Designing a minibinder against a universal stress protein

The binder covers an edge strand of a universal stress protein from Micrococcales, along with the helices and loops beside it. The surface is largely hydrophobic, with arginines at its margins. Every structure and binding change described here is computed rather than measured.

Target: MADQGRQRIVVGVDGSDLSVAALRHAKLLADALGCVVEAVTAWHHQVAAGTVAPVRWNPAEDAGRVLADTLERAYGGQPPAELQSGTVQGQPAGELIEAARNARMLVLGSRGQGGFAGLLLGSVSAACVAHAPCPVLIVRAGPGEDTSGSADDS

Starting binder, 76 residues: PKKLIISVTNPDNPNYDVDVIFPGGDFSEEEVEDEKNVAAVVFEAEDNVISVREFIKALKKLFPGPPVFSAVVVED

Backbone model:
Amino acid sequence: MADQGRQRIVVGVDGSDLSVAALRHAKLLADALGCVVEAVTAWHHQVAAGTVAPVRWNPAEDAGRVLADTLERAYGGQPPAELQSGTVQGQPAGELIEAARNARMLVLGSRGQGGFAGLLLGSVSAACVAHAPCPVLIVRAGPGEDTSGSADDS
Amino acid sequence: PKKLIISVTNPDNPNYDVDVIFPGGDFSEEEVEDEKNVAAVVFEAEDNVISVREFIKALKKLFPGPPVFSAVVVED
């Protein structure tokens, strides 16, 4: 039962197949727990190493495109009720941990298997597991799914 | 503080497996691998907003077949 309006389930989205699965799991959990989904894509400026050529590169716009595309892949035209979504500038783990500070749960995809207490995790997921102030759900590939490296994850 | 890790797998599931890590608290060190349901897990964390039992019920909706649950308490 919610104490103060509806709580959030925060989902970290990076465009990977695992983040699509994370969004789908979050929708089902939000429905079961009476929460709303908040999808977050973190971005920060990274200068392309060693290049001075004009590059059509806009990290904020790229993050928005990643978020929109991932939401479309996860939900199509049937998003969860009152879906919240947005991009945030900053280090991904730090921004996700901050977003989760008053959230019911943080949902992330794993890069590879585990990485904490026998769980292999990517660096963002490992930091969130270690430091998030709420339960963290990690979606990892099952035996019949191997989707690592299928999306841009720089 | 201790963390509780609940792992959920389903041999017939075409979807992804999940692991849930509950942040620090006074989790029971009682056995937690005894059933398809993690009913014997004692959860005494004062600051958690979701009980382990409520979470297990929600997780069962993610898996159409009988999921396999396991749980371990780790030191942080």

The binder's second strand pairs with the target strand running from Val136 to Arg140, while its second helix rests on target Leu28, Leu29, Leu33 and Met105. Each mutant is built on the current lead and compared with it, beginning with the starting binder.

Problem: Binder Tyr16 rests on target Leu18, Ala21 and Val139, and binder Phe22 on target Pro135. What would you expect from Y16V with F22Q?

Solution: Expect much weaker binding, with no reliable pose predicted. Removing aromatic rings from both ends of the strand probably costs too much packing.

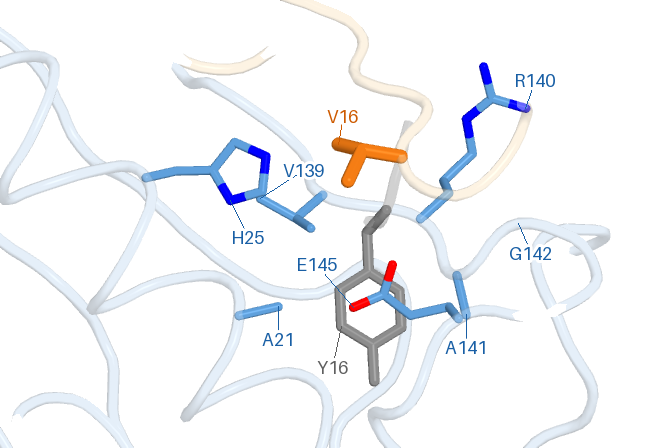
Y16V near target Ala21 and Val139, with the old side chain gray, the new one orange and target residues blue. In every panel, a dashed line is a polar contact in that particular model; the discussion ignores those that don't recur across predictions.

Problem: Binder Val18 touches target Leu137 and Val139, binder Ile21 touches target Val129, and binder Val74 has no stable contact. Are V18F, I21F and V74M favourable?

Solution: They are neutral in the prediction. Phe18 trades target Val139 for His25, and Phe21 adds target Ile138, but binder Asp17 loses its salt bridge to target Arg140. Gains and losses may cancel.

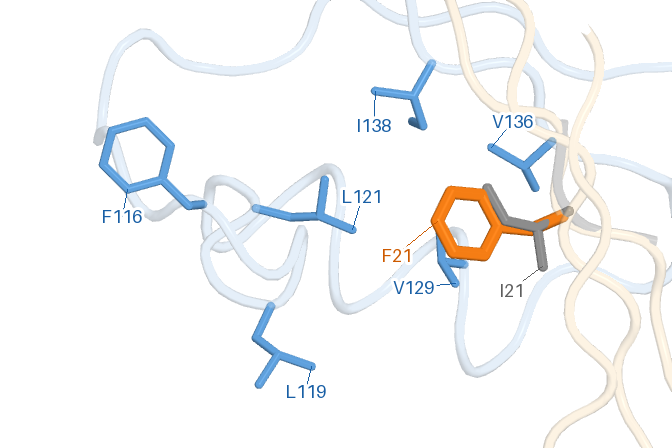
I21F near target Val129, Val136 and Ile138.

Problem: Binder Pro23 sits against target Cys134 and Pro135, while binder Val49 makes no lasting contact. Briefly, what do P23L and V49D do to binding?

Solution: They impair predicted binding severely. Leu23 meets target Ala130 instead, and Asp49 finds no partner. Proline's compact ring may suit this loop, though the new charge could also hurt.

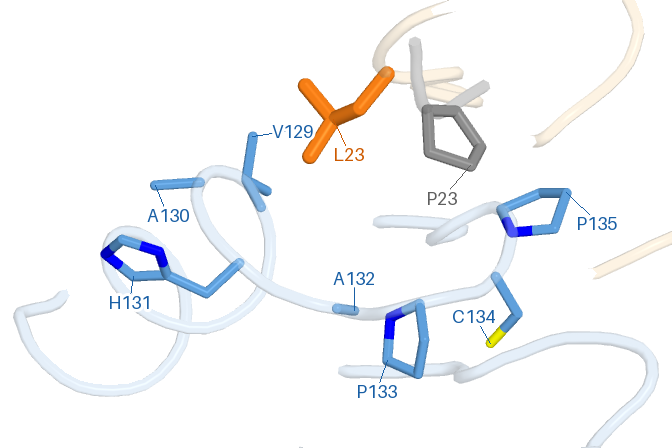
P23L near target Ala130, Cys134 and Pro135.

Problem: Binder Ile21 and Phe22 contact target Val129 and Pro135, and binder Leu59 grazes target Leu29 and Leu137. Do I21V, F22H and L59F weaken the interaction?

Solution: No, the modelled interaction is essentially unaffected. Val21 and His22 preserve their contacts, and Phe59 only brushes target Leu29. A smaller hydrophobe and a different flat ring seem adequate on the strand.

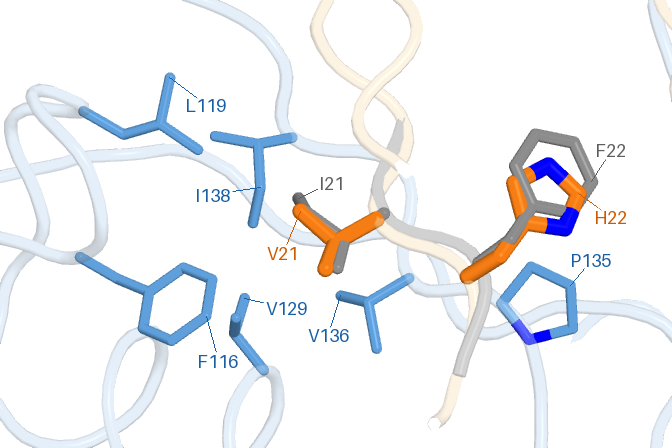
I21V and F22H near target Val129 and Pro135.

Problem: Binder Asp19 pairs its backbone with target Ile138 and its charge with target Arg140. Binder Pro23 meets target Cys134 and Pro135. What should D19N with P23V do?

Solution: Expect far weaker binding, as no dependable pose emerges. Asparagine cannot form the salt bridge and valine lacks proline's rigidity, so either could be responsible.

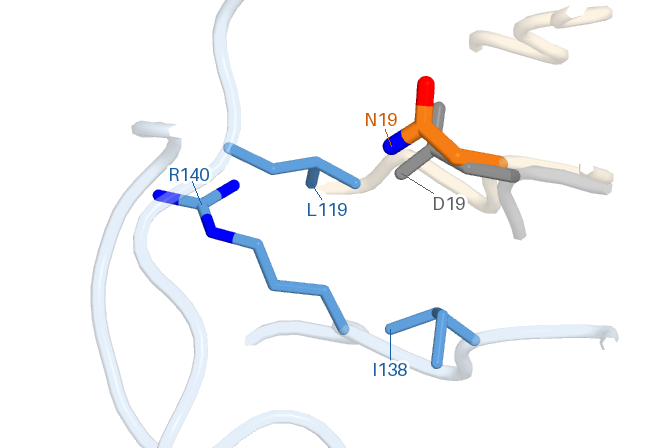
D19N near target Ile138 and Arg140.

Problem: Binder Asn15 just reaches target Gly142, binder Val18 lies on target Leu137 and Val139, and binder Lys61 has no regular partner. Is combining N15K, V18I and K61G favourable?

Solution: Yes, the prediction is favourable, and this mutant becomes the current lead. Lys15 forms a backbone hydrogen bond with target Gly142, and Ile18 touches target His25 and Leu137. The added bond may extend the strand pairing, but no substitution can be credited alone.

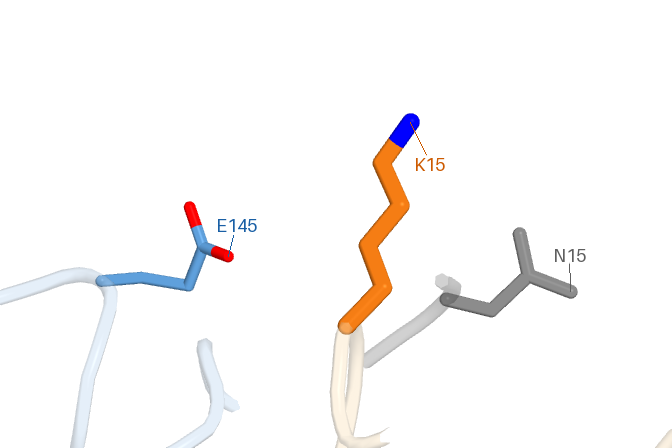
N15K near target Glu145.

Problem: Binder Val49 makes no lasting contact, and binder Ile50 leans on target Arg104. In short, how do V49P and I50A affect binding?

Solution: They improve predicted binding, and both carry forward into the current lead. Neither new residue holds on to the target, so contacts do not explain the gain. Proline near the start of a helix may help set its shape.

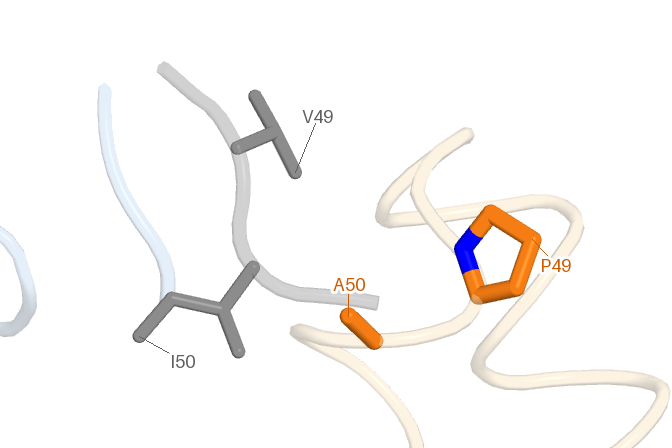
V49P and I50A, with the old binder laid onto the new pose and no target residue close enough to draw.

Problem: Binder Glu54 now skims target Leu33, and binder Leu62 nestles against target His25, Leu28 and Leu29. Do E54K and L62Y weaken the interaction?

Solution: Yes, the predicted weakening is large. Lys54 touches target Ala32, Tyr62 loses target Leu29, and binder Ala58 leaves target Leu33. The bulky ring may unseat the helix, and lysine may be unwelcome near target Arg104.

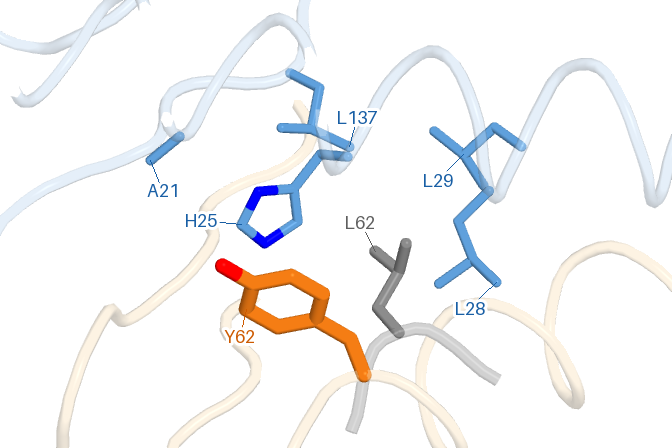
L62Y near target His25, Leu28 and Leu29.

Problem: Binder Tyr16 contacts target Leu18, Ala21, His25 and Val139, and binder Val20 covers target Leu137. What would you expect from Y16F with V20Y?

Solution: Expect much weaker binding. Phe16 exchanges target His25 for Ala141, while Tyr20 stays on target Leu137. These small shifts hardly explain the drop, though the missing hydroxyl or crowding at position 20 might.

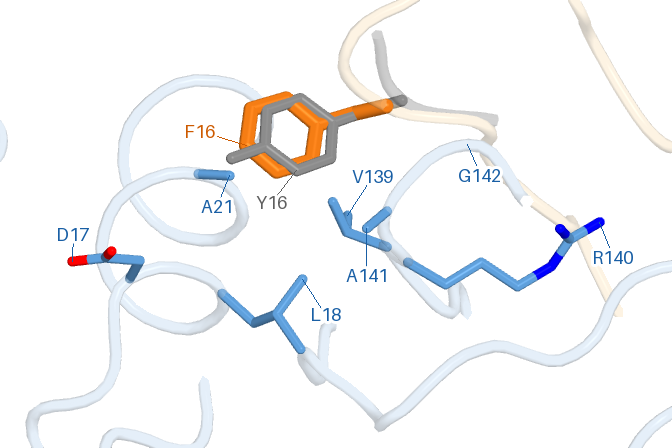
Y16F near target Leu18, Ala21 and Val139.

Problem: Binder Phe55 rests on target Met105, and binder Leu62 on target His25, Leu28 and Leu29. Would F55Y with L62V be favourable?

Solution: No, the pair is predicted to be unfavourable. Tyr55 adds hydrogen bonds to target Arg104 and contact with target Leu33 and Pro135. However, the shorter Val62 loses target His25, and binder Lys3 loses a hydrogen bond to target Ala130. The additions apparently fail to compensate.

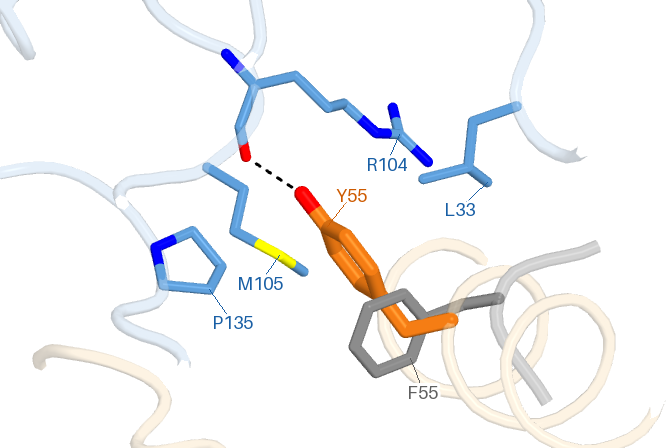
F55Y near target Leu33, Arg104, Met105 and Pro135.

Problem: Binder Ser7 grazes target Arg140, while binder Ile21 touches target Val129 and pairs its backbone with target Val136. Briefly, what do S7L and I21N do?

Solution: They sharply impair predicted binding, leaving no trustworthy pose. Valine and phenylalanine were tolerated at position 21, so polar asparagine is a plausible cause, although Leu7 may contribute.

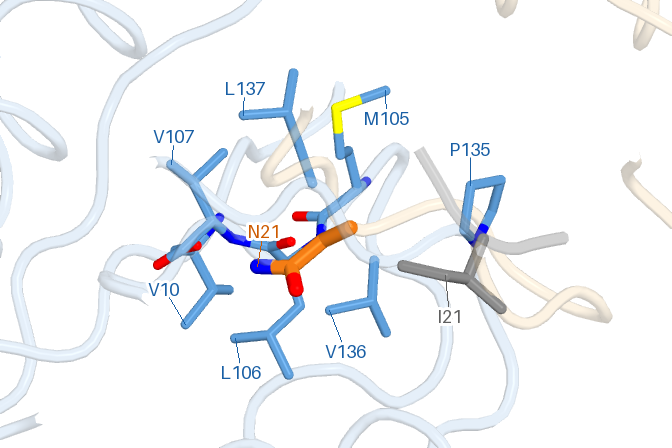
I21N, laid onto the earlier design's pose, with target Pro135, Val136 and Leu137.

Problem: Binder Asp17 forms a salt bridge with target Arg140, binder Pro23 meets target Cys134 and Pro135, and binder Phe55 touches target Met105. Do D17E, P23S and F55Y weaken the interaction?

Solution: Yes, the modelled interaction weakens. Glu17 keeps the salt bridge and Tyr55 again bonds to target Arg104, but Ser23 only brushes target Val129. Every mutant lacking Pro23 has fared worse, which suggests the proline matters, though it never changed alone.

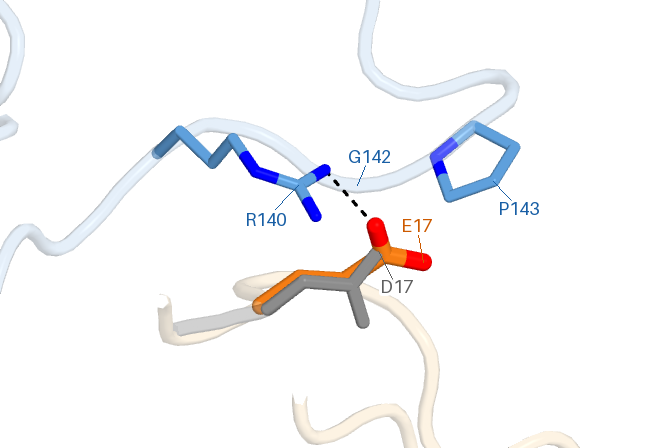
D17E near target Arg140, Gly142 and Pro143.

Problem: Binder Lys15 bonds to target Gly142 and lies against target Glu145. Binder Leu62 contacts target His25, Leu28 and Leu29. What should K15R with L62Q do?

Solution: Expect weaker binding. Arg15 keeps the backbone bond but leaves target Glu145, and Gln62 retains only target Leu28. A polar amide probably suits this leucine patch poorly.

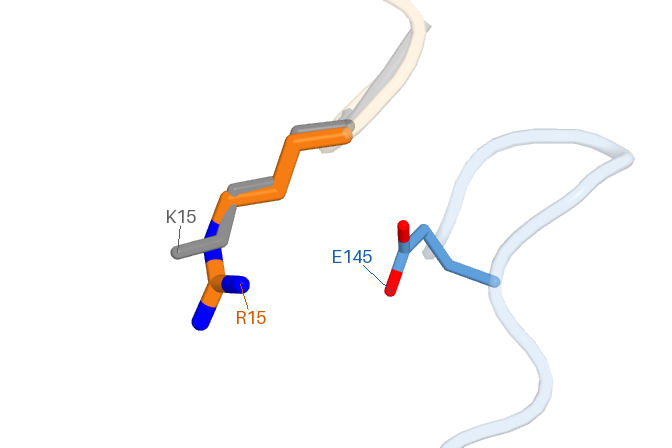
K15R near target Glu145.

Problem: Binder Asn10 has no stable contact, and binder Lys15 meets target Gly142 and Glu145. Are N10D and K15D favourable?

Solution: The prediction is neutral. Asp15 brings a like charge close to target Glu145 yet keeps the bond to target Gly142. The backbone seems to matter more here than the charge.

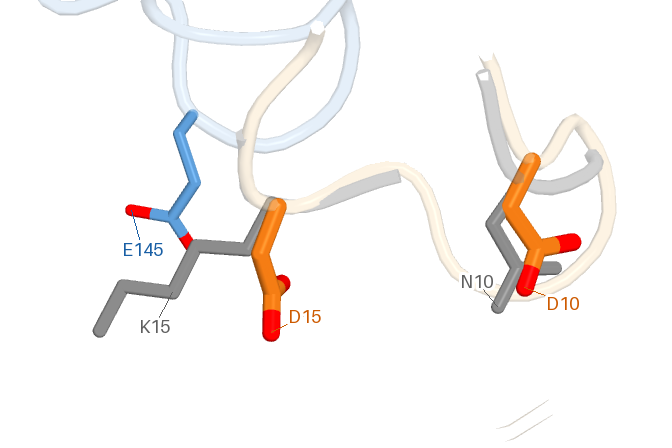
K15D and N10D, with target Glu145.

Problem: Neither binder Ala50 nor binder Ile56 consistently touches the target. In short, how do A50L and I56L affect binding?

Solution: They have no clear effect in the prediction. Leu50 reaches target Leu33, Arg104 and Met105, and binder Pro49 bonds to target Arg104, while binder Lys3 loses its bond to target Ala130. Extra contact at this margin appears to buy little.

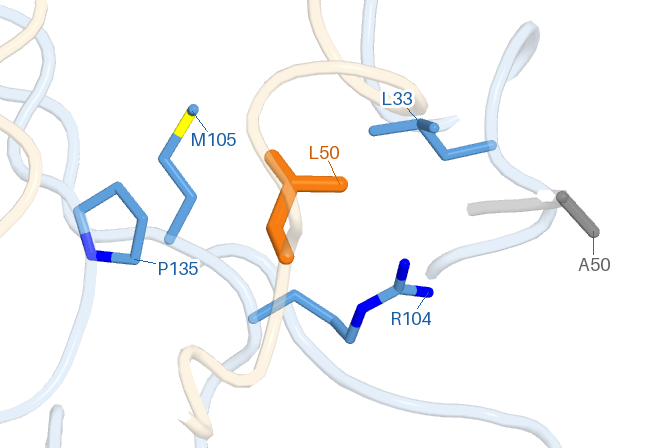
A50L near target Leu33, Arg104 and Met105, with the old binder laid onto the new pose.

Problem: Binder Ile18 lies on target Leu137 and Val139, and binder Ser70 has no regular partner. Do I18V and S70K weaken the interaction?

Solution: No, the predicted interaction tightens, and this mutant becomes the current lead. Val18 touches the same residues and Lys70 stays off the target, so contacts leave the gain unexplained.

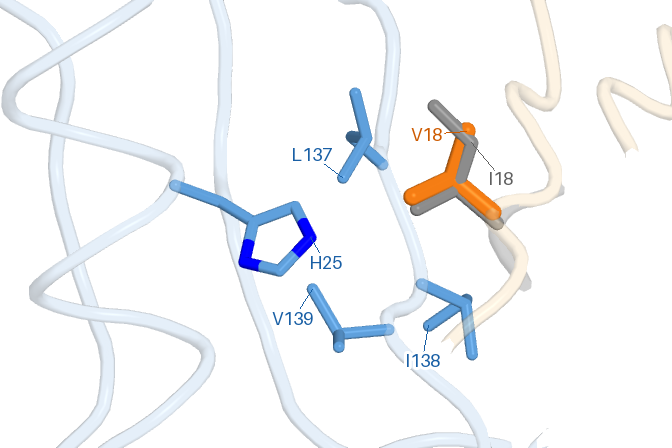
I18V near target Leu137 and Val139.

That last mutant is the best overall, with a confidently modelled interface and far better predicted binding than the start. It carries N15K, V49P, I50A, K61G and S70K, with position 18 back to valine. Binder Glu46 now forms the salt bridge to target Arg104 that Glu54 made at the outset.

Final binder: PKKLIISVTNPDNPKYDVDVIFPGGDFSEEEVEDEKNVAAVVFEAEDNPASVREFIKALKGLFPGPPVFKAVVVED

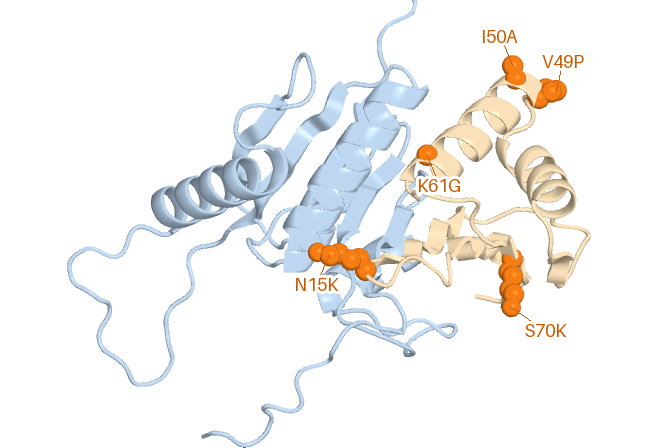
The final complex, with the target pale blue, the binder pale orange and side chains that differ from the start as orange spheres.

The predictions favor a binder strand whose backbone pairs with target Val136, Ile138, Arg140 and Gly142. Along it, they favor tyrosine at binder position 16, acidic residues at 17 and 19 facing target Arg140, and valines at 18 and 20 over target Leu137. Position 21 suits a hydrophobe against target Val129, while a flat ring at 22 and proline at 23 cover target Pro135. On the binder's helix, they favor Phe55 on target Met105, a small Ala58 by target Leu33, and Leu62 against target His25, Leu28 and Leu29.

The predictions argue against replacing binder Tyr16, Pro23 or Leu62, neutralizing Asp19, adding bulk at 20 or making 21 polar. Extra contacts around target Arg104 bring no predicted benefit in these mutants. Since substitutions always came in groups, each of these preferences is an inference.